The chemical problem at this site is to cover a long, mostly helical surface on which leucine, isoleucine and methionine side chains lie among charged and polar groups. A binder has to bury the former without stranding the latter. The target is a LOB domain-containing protein from Solanum, possibly a single domain of it, and the binder is a 75-residue minibinder made of two helices joined by a loop.

Target sequence: MNDADARGKCAACKYQNKRCDENCPFAPFFPSNKVDEFDKVIRLFSIDFLKDMLNSVTTNEEKAKMVETLILEAKIRSENPVYGSIAVTEKLSLEIENTQKELDLIQKTIAFYKELGGRSSLNKICNLAIVDKVKAVEKGHELHESLIDGVVNVKLQETFSGRMPLDVHREASPKRME

Starting binder: SILAALERIRRRLSAYQARLAELVEIYKAALKIDMDPSDPGFDPEEQEAYVRELQKQLDDLEKRVEELIEELRNS

Predicted structure:
Amino acid sequence: MNDADARGKCAACKYQNKRCDENCPFAPFFPSNKVDEFDKVIRLFSIDFLKDMLNSVTTNEEKAKMVETLILEAKIRSENPVYGSIAVTEKLSLEIENTQKELDLIQKTIAFYKELGGRSSLNKICNLAIVDKVKAVEKGHELHESLIDGVVNVKLQETFSGRMPLDVHREASPKRME
Amino acid sequence: SILAALERIRRRLSAYQARLAELVEIYKAALKIDMDPSDPGFDPEEQEAYVRELQKQLDDLEKRVEELIEELRNS
């Protein structure tokens, strides 16, 4: 067997070390170039559950939408192993709050320089002050993203102490799929 | 310029909107799957409501940004 045969297997058949035939339920949705995505999905769901979930809907369009959502959930969990999507939501809440503070500062700066009487001067002077502050906030956020992660993790540990969700393989029992 | 900072904030808010939309889809799908409610840190209905509240805050911020951009372009 040469490498061309190995590259023809879908990600699920590569994982199972099986031949990939035309009846493979995974091949349309997990082609050979989606091995990383498949790996993340099976860490969250067993391969048997994945097969059962695909069989619970009838159209390939519904199956494709289901797979897209599962890949997205698995990616989020791989990036946030302990709290999954909850951590993403909390990070976004903090980022939105910080952006609101940034916008408040810009708005106040605009109002202040309008009172000083120079719309033509406003853009030039405010550019130095406000742009540097905004860039510092953005750099702080980008360069110290682990600090934001730390604040979120402490908050979530305090919120869920005694009931803390851990990196758990979730079992799904599909009753109804769209 | 201030306009450049506001336009950067607008792009950032757009990225947050895309991220929140992804979370809504995850929680809608979780509700259809009937996940085990014994998971103490995961209630998809509560989480979807929280994400939709954040979407509301984001819509308000986007409106403020657009108003400021228009104000500066008219001055």
């Amino acid at each position: 067997m040469n490498d061309a045969d190995a590259r023809g297997k879908c990600a699920a058949c590569k994982y199972q070390n099986k031949r990939c035939d035309e009846n493979c339920p995974f091949a349309p949705f997990f082609p050979s170039n989606k091995v990383d995505e498949f790996d993340k999905v099976i860490r969250l769901f067993s391969i048997d559950f994945l097969k059962d979930m695909l069989n619970s809907v009838t159209t390939n369009e519904e199956k494709a939408k289901m797979v897209e959502t599962l890949i997205l959930e698995a990616k989020i969990r791989s990036e946030n192993p302990v709290y999954g999507s909850i951590a993403v939501t909390e990070k976004l809440s903090l980022e939105i709050e910080n952006t609101q503070k940034e916008l408040d500062l810009i708005q106040k700066t605009i109002a202040f320089y309008k009172e000083l009487g120079g719309r033509s001067s406003l853009n030039k002077i405010c550019n130095l002050a406000i742009v540097d502050k905004v860039k510092a906030v953005e750099k702080g956020h980008e360069l110290h993203e682990s600090l934001i992660d730390g604040v979120v993790n402490v908050k979530l540990q305090e919120t869920f102490s005694g009931r803390m969700p851990l990196d758990v393989h979730r079992e799904a029992s599909p009753k109804r799929m769209e | 310029s201030i306009l450049a900072a506001l336009e950067r904030i607008r792009r950032r808010l757009s990225a947050y909107q895309a991220r929140l939309a992804e979370l809504v889809e995850i929680y809608k799908a979780a509700l259809k799957i009937d996940m085990d409610p014994s998971d103490p840190g995961f209630d998809p209905e509560e989480q979807e409501a929280y994400v939709r509240e954040l979407q509301k805050q984001l819509d308000d911020l986007e409106k403020r940004v657009e108003e400021l951009i228009e104000e500066l372009r008219n001055s």

All structures and effects on binding described here are estimates from structure prediction, presumably reasonable but never measured. Each round mutates the parent, the best design so far, and is compared with it. Target residues are identified as such; all others belong to the binder.

Round 1 introduces L6M and L72I, and the predicted outcome for engagement of the target is a large loss. In the parent, L6 in helix 1 rests on target I106, and L72 in helix 2 on target I110. M6 finds no lasting partner, I72 only grazes I110, and the binder shifts. Both replacements are nonpolar, which suggests that shape matters at one or both positions. The parent is kept.

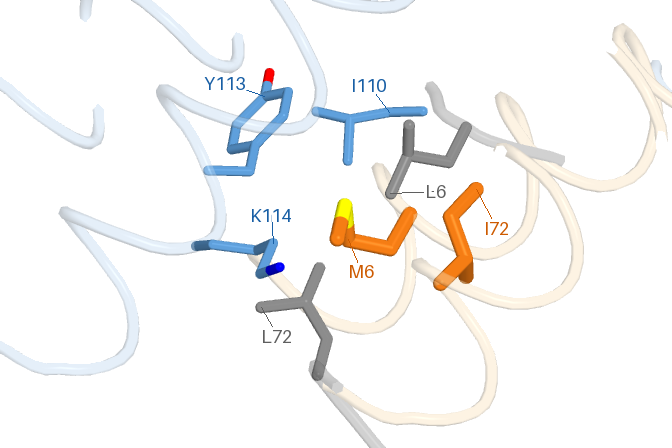
L6M and L72I near target I110, Y113 and K114, with the old binder overlaid on the new pose; old side chains are gray, new ones orange and target residues blue. Dashes in these pictures mark polar contacts in a single prediction; only those that persist from model to model count as bonds in the text.

Round 2 makes L54R and L61I in helix 2. The model suggests that they leave affinity about where it was. R54 keeps the leucine's contact with target S93 but gives up target I96, while I61 meets target Q100 as L61 did. Binder Q57 now touches I96 and hydrogen bonds to Q100, which may compensate. Neither mutation is adopted.

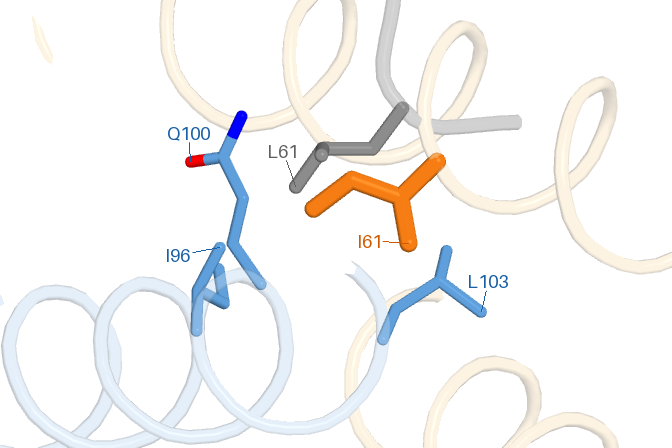
L61I with target I96, Q100 and L103.

Round 3 pairs Y16I with R19L in helix 1, and the computed outcome is a loss of binding. I16 retains target L92 and I96 but no longer reaches target E95. L19 retains L92 but not target V88, and the binder moves. The shorter side chains appear to cover less of this helix, and the parent stands.

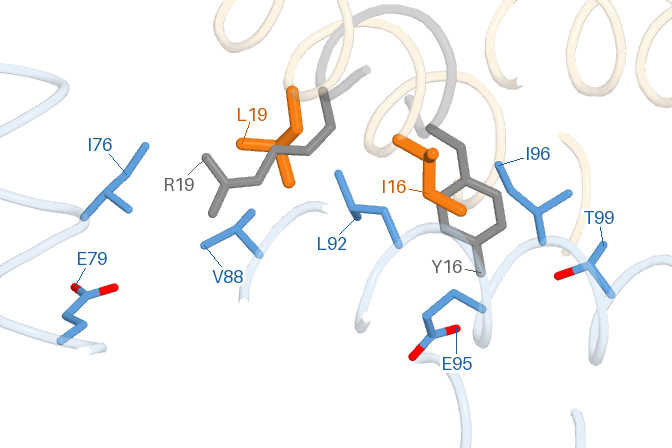
Y16I and R19L with target V88, L92, E95 and I96.

In round 4, with S1A and I26W, the predicted grip on the target loosens. A1 gives the previously unengaged N-terminus a contact with target V131. W26, in helix 1, keeps the isoleucine's partners, target L72 and E73, and adds target S85. These additions do not explain the decline, although an indole may be awkwardly large here. The pair is dropped.

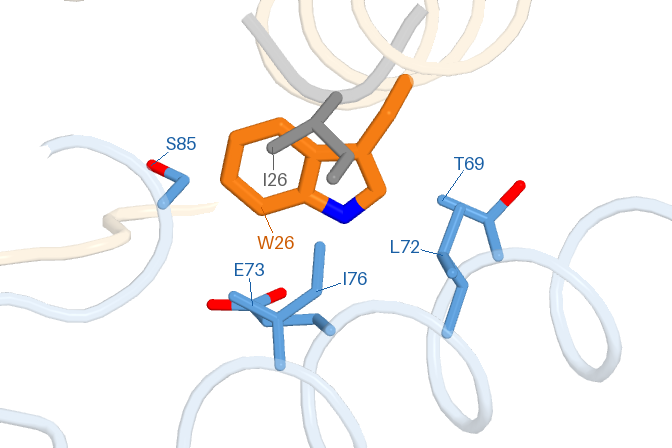
I26W with target T69, L72, E73, I76 and S85.

Round 5 tests Y16R and E22L, for which the modelled result is poorer engagement. R16 forms a salt bridge with target E95 and stays on target L92, but loses target I96. L22, also in helix 1, lies against target L72 just as the glutamate did. Binder L23 meanwhile leaves target T89. The new ion pair may not repay the disturbed packing, and the parent remains.

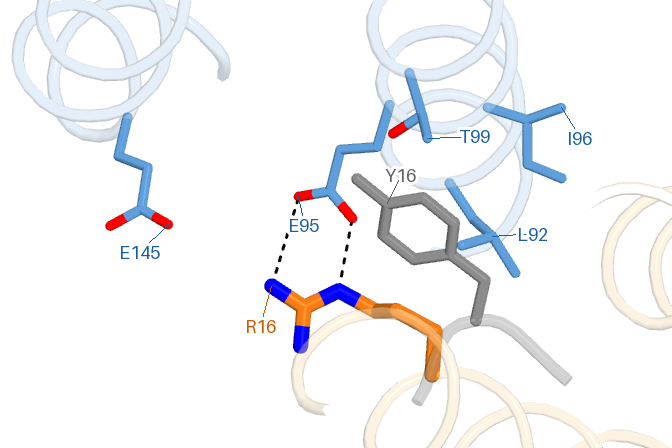
Y16R with target L92, E95, I96 and T99.

Round 6 places M35I and D39I in the loop, and the model puts affinity at much the same level. Position 35 exchanges target R170 for target E73. Where D39 only brushed target P165, I39 contacts target Y83, I86 and F160, and binder D36 gains a salt bridge to target R77. The contacts do not explain why this brings no benefit. Neither mutation is carried forward.

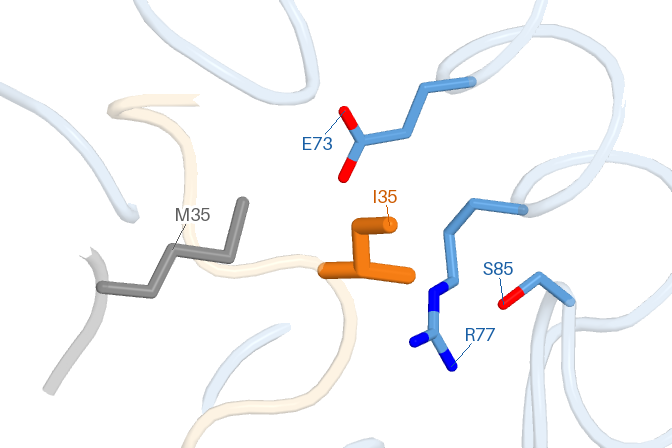
M35I with target E73, R77 and S85, the old binder overlaid on the new pose.

Round 7 combines R19Y and R64E, with a predicted loss of binding as the outcome. Y19 preserves the contacts with target V88 and L92. In helix 2, R64 had a salt bridge to target D104 and a hydrogen bond to target Q107; E64 keeps only the contact with target L103, and the binder is displaced. A carboxylate facing D104 is a plausible cause, though it is not tested alone. The parent is unchanged.

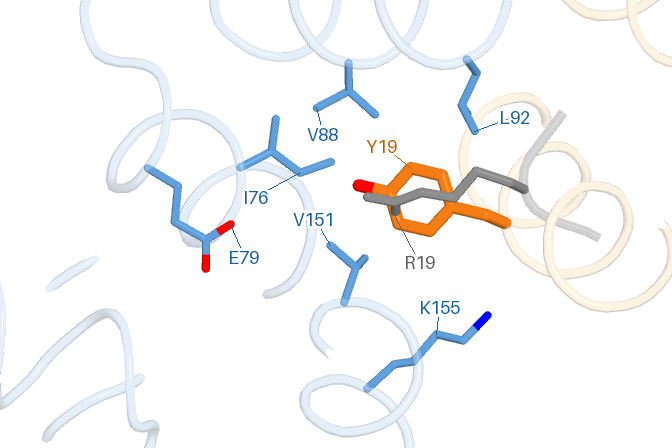
R19Y with target I76, E79, V88 and L92.

With E25D and I33Y in round 8, the computed grip tightens. Both lie toward the end of helix 1. E25 hardly reached target T69, whereas D25 forms a salt bridge with target K65. I33 touched only target M53, while Y33 spreads over target M53, V57 and M66. Binder M35 leaves target R170 for target M53 and L70. The ion pair, the fuller cover of this methionine-rich patch, or both may be responsible. This variant becomes the parent.

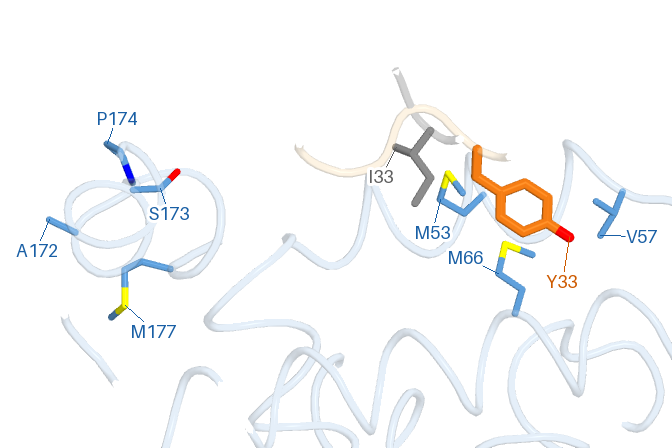
I33Y with target M53, V57 and M66.

Round 9 brings Y27R and R64Q, and engagement is predicted to fall sharply. Y27, in helix 1, lay against target S85 and hydrogen bonded to it, but R27 has no stable partner. Q64 abandons target L103, D104 and Q107 for a hydrogen bond to target K114. The binder slides, and R8 loses its salt bridge to target E138. Either original residue may help fix the register of the helices, and both are retained.

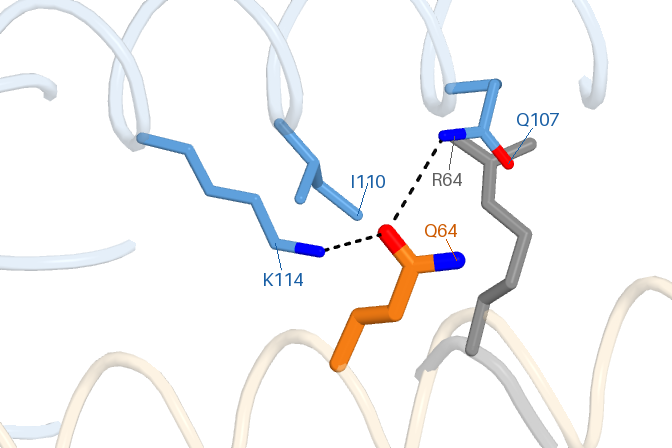
R64Q with target Q107, I110 and K114, the old binder overlaid on the new pose.

Round 10 introduces A29L and E46D, which the model suggests leave affinity higher than before. A29, in helix 1, touched only target T69; L29 also reaches target M53, M66 and L70. Binder Y33 gives up target V57 and hydrogen bonds to target S56, while I26 gains T69. Position 46, in helix 2, makes no persistent target contact in either form. Leucine filling a nonpolar space is therefore the likelier explanation, although the mutations are not separated. Both pass into the new parent.

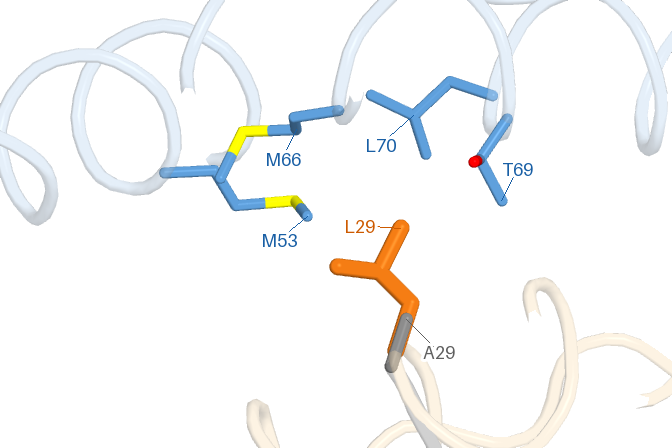
A29L with target M53, M66, T69 and L70.

Round 11 makes Y16H and L20A in helix 1, and the expected outcome is no real change in binding. H16 keeps the tyrosine's partners, target L92, E95 and I96, so a smaller ring seems able to serve. A20 largely withdraws from L92, while binder Y27 gains hydrogen bonds to target T89 and the backbone of target S85, perhaps offsetting this. The parent stays.

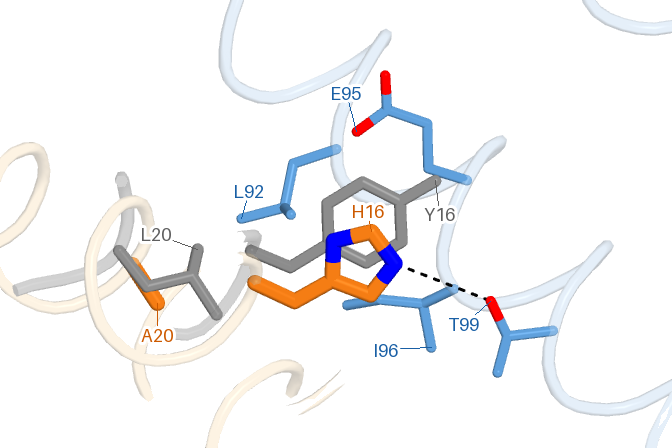
Y16H and L20A with target L92, E95, I96 and T99.

In round 12, R19H and L23E loosen the predicted grip considerably. H19 touches target L92 but no longer target V88. L23 lay on target V88 and T89 midway along helix 1, and E23 sits against target S85 and V88 instead. The binder shifts, breaking the salt bridge from D25 to target K65. The cost of burying a carboxylate beside valine is a reasonable suspect. The variant is set aside.

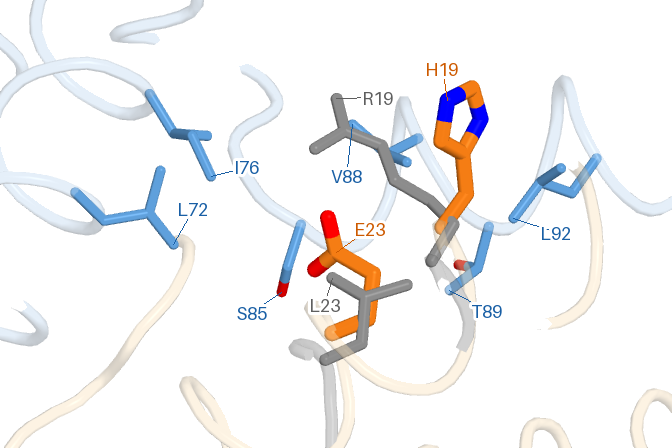
R19H and L23E with target S85, V88, T89 and L92.

Round 13 combines L20A with E71R, and computed engagement is essentially unchanged. A20 again scarcely reaches target L92, and binder Y27 gains the same hydrogen bonds as in round 11. R71, near the end of helix 2, loses the glutamate's salt bridge to target K114 and finds no other partner. That ion pair, probably exposed to water, seems to contribute little. The parent is retained.

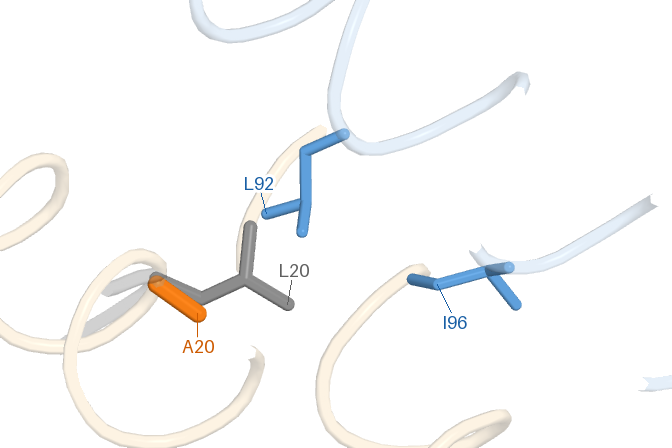
L20A with target L92 and I96.

Round 14 tests A5V and L61F, and the model places affinity far below the parent's. A5, early in helix 1, lay at the fringe of target I106, V134 and E138, and V5 holds none of them. F61 contacts target I96 in place of target Q100, with the binder in a different pose altogether. Since isoleucine is tolerated at 61, added bulk at one or both sites may prevent the original fit. Neither mutation is kept.

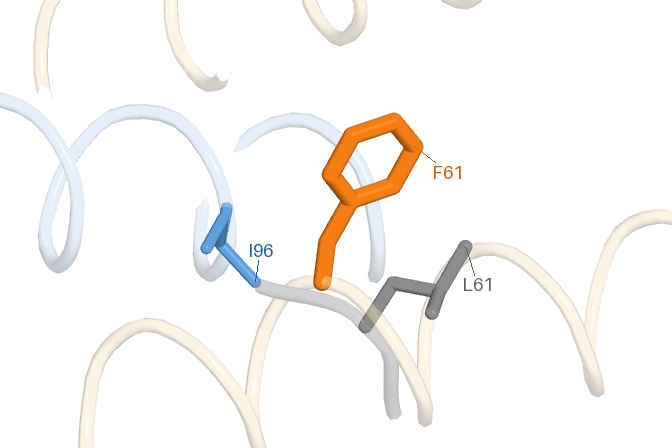
L61F with target I96, the old binder overlaid on the new pose.

Round 15 makes I2M and R19A in helix 1, with no appreciable change in predicted binding. Position 2 moves from target I110 to target T109. A19 keeps target L92 and loses target V88, while binder E22 gains a salt bridge to target K65. Arginine is thus apparently dispensable at 19, and the declines in rounds 3, 7 and 12 cannot simply be blamed on its removal. The parent carries on.

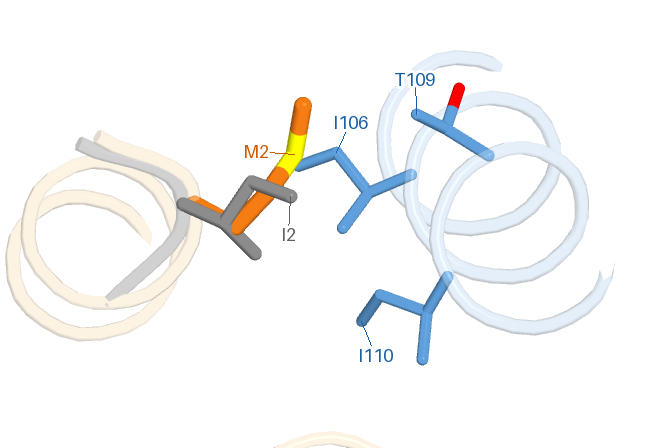
I2M with target I106, T109 and I110, the old binder overlaid on the new pose.

Round 16 introduces I9Q and Y50D, and the modelled grip becomes much looser. I9, in helix 1, rested on target E102. Y50, in helix 2, covered target T89 and E90 and hydrogen bonded to target S93. Neither replacement maintains a target contact, and the binder adopts another pose. Aspartate lacks the ring's reach and could be repelled by E90, but the glutamine may contribute too. Both are discarded.

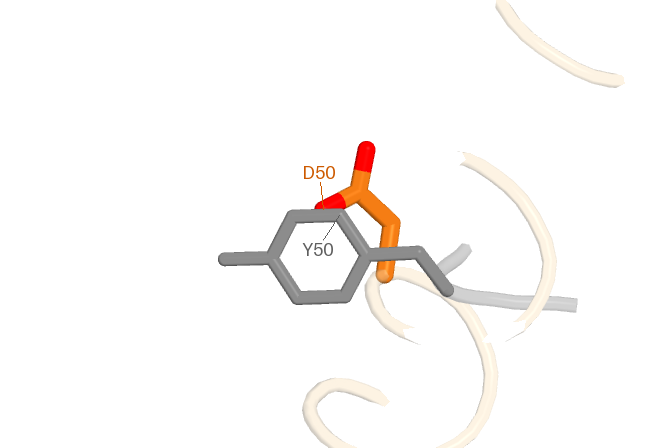
Y50D, with the old binder overlaid on the new pose and no target residue near enough to be drawn.

Round 17 pairs D25N with I26T, and the predicted effect on engagement is a large loss. The uncharged N25 gives up the salt bridge to target K65. T26, smaller and more polar than isoleucine, loses target T69, L72 and E73. Binder L29 also parts from target M53 and L70, suggesting that this whole stretch of helix 1 depends on one or both positions. The parent is kept.

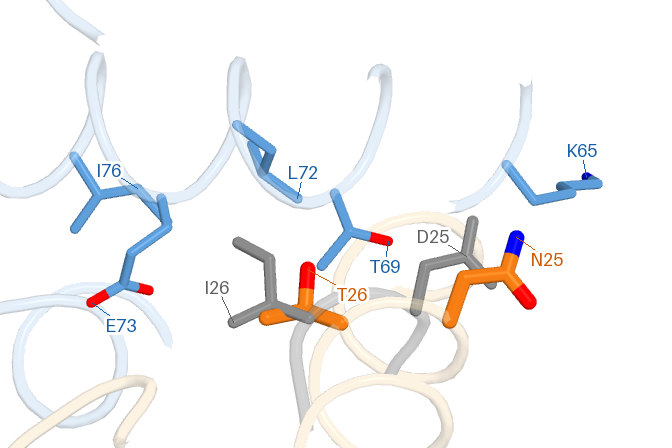
D25N and I26T with target K65, T69, L72 and E73.

Round 18 makes I26P and F42E, which the model suggests leave affinity much lower. P26 holds target T69 but loses target L72 and E73, and proline, lacking an amide hydrogen, may distort helix 1. In the loop, E42 keeps the phenylalanine's contact with target I86 and adds target F160, setting a charge against nonpolar side chains. Either could be costly, and neither is adopted.

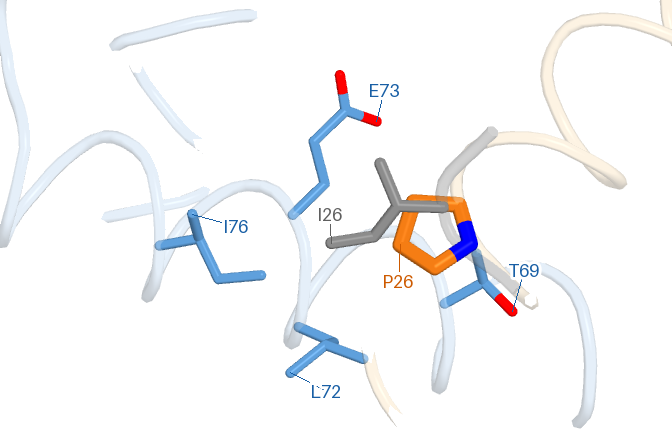
I26P with target T69, L72, E73 and I76.

The best design overall is that of round 10, carrying E25D, A29L, I33Y and E46D. It is predicted to bind better than the starting design, and its interface is modelled with confidence.

Final binder: SILAALERIRRRLSAYQARLAELVDIYKLALKYDMDPSDPGFDPEDQEAYVRELQKQLDDLEKRVEELIEELRNS

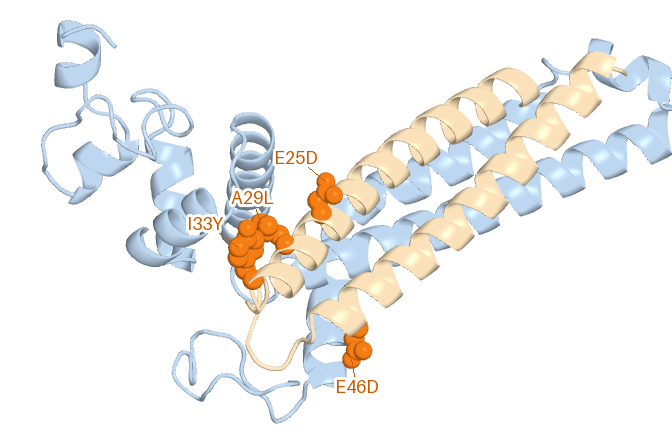
The final complex, with the target in pale blue, the binder in pale orange and the side chains that differ from the start as orange spheres.

Because mutations come in pairs, preferences at single positions remain inferences. The predictions favor substantial side chains over the patch around target M53, M66 and L70, namely leucine at binder position 29 and tyrosine at 33, with aspartate at 25 facing target K65. At 26 they favor isoleucine, as the variants with tryptophan, threonine or proline all fare worse.

Along the long target helix, the favored arrangement has nonpolar L6, I9, L23 and L72, a ring at 16 and a medium aliphatic residue at 61. Y27 and Y50 supply both surface and hydrogen bonds, to target S85 and S93 respectively, and R64 pairs with target D104. Positions 2, 20, 54 and 71 appear more forgiving, and 19 accepts alanine.

The predictions argue against acidic residues at 23, 42, 50 and 64, added bulk at 5 and 61 together, and proline within helix 1. They favor filling nonpolar space while preserving the pose, since every variant that displaces the binder is predicted to bind more weakly.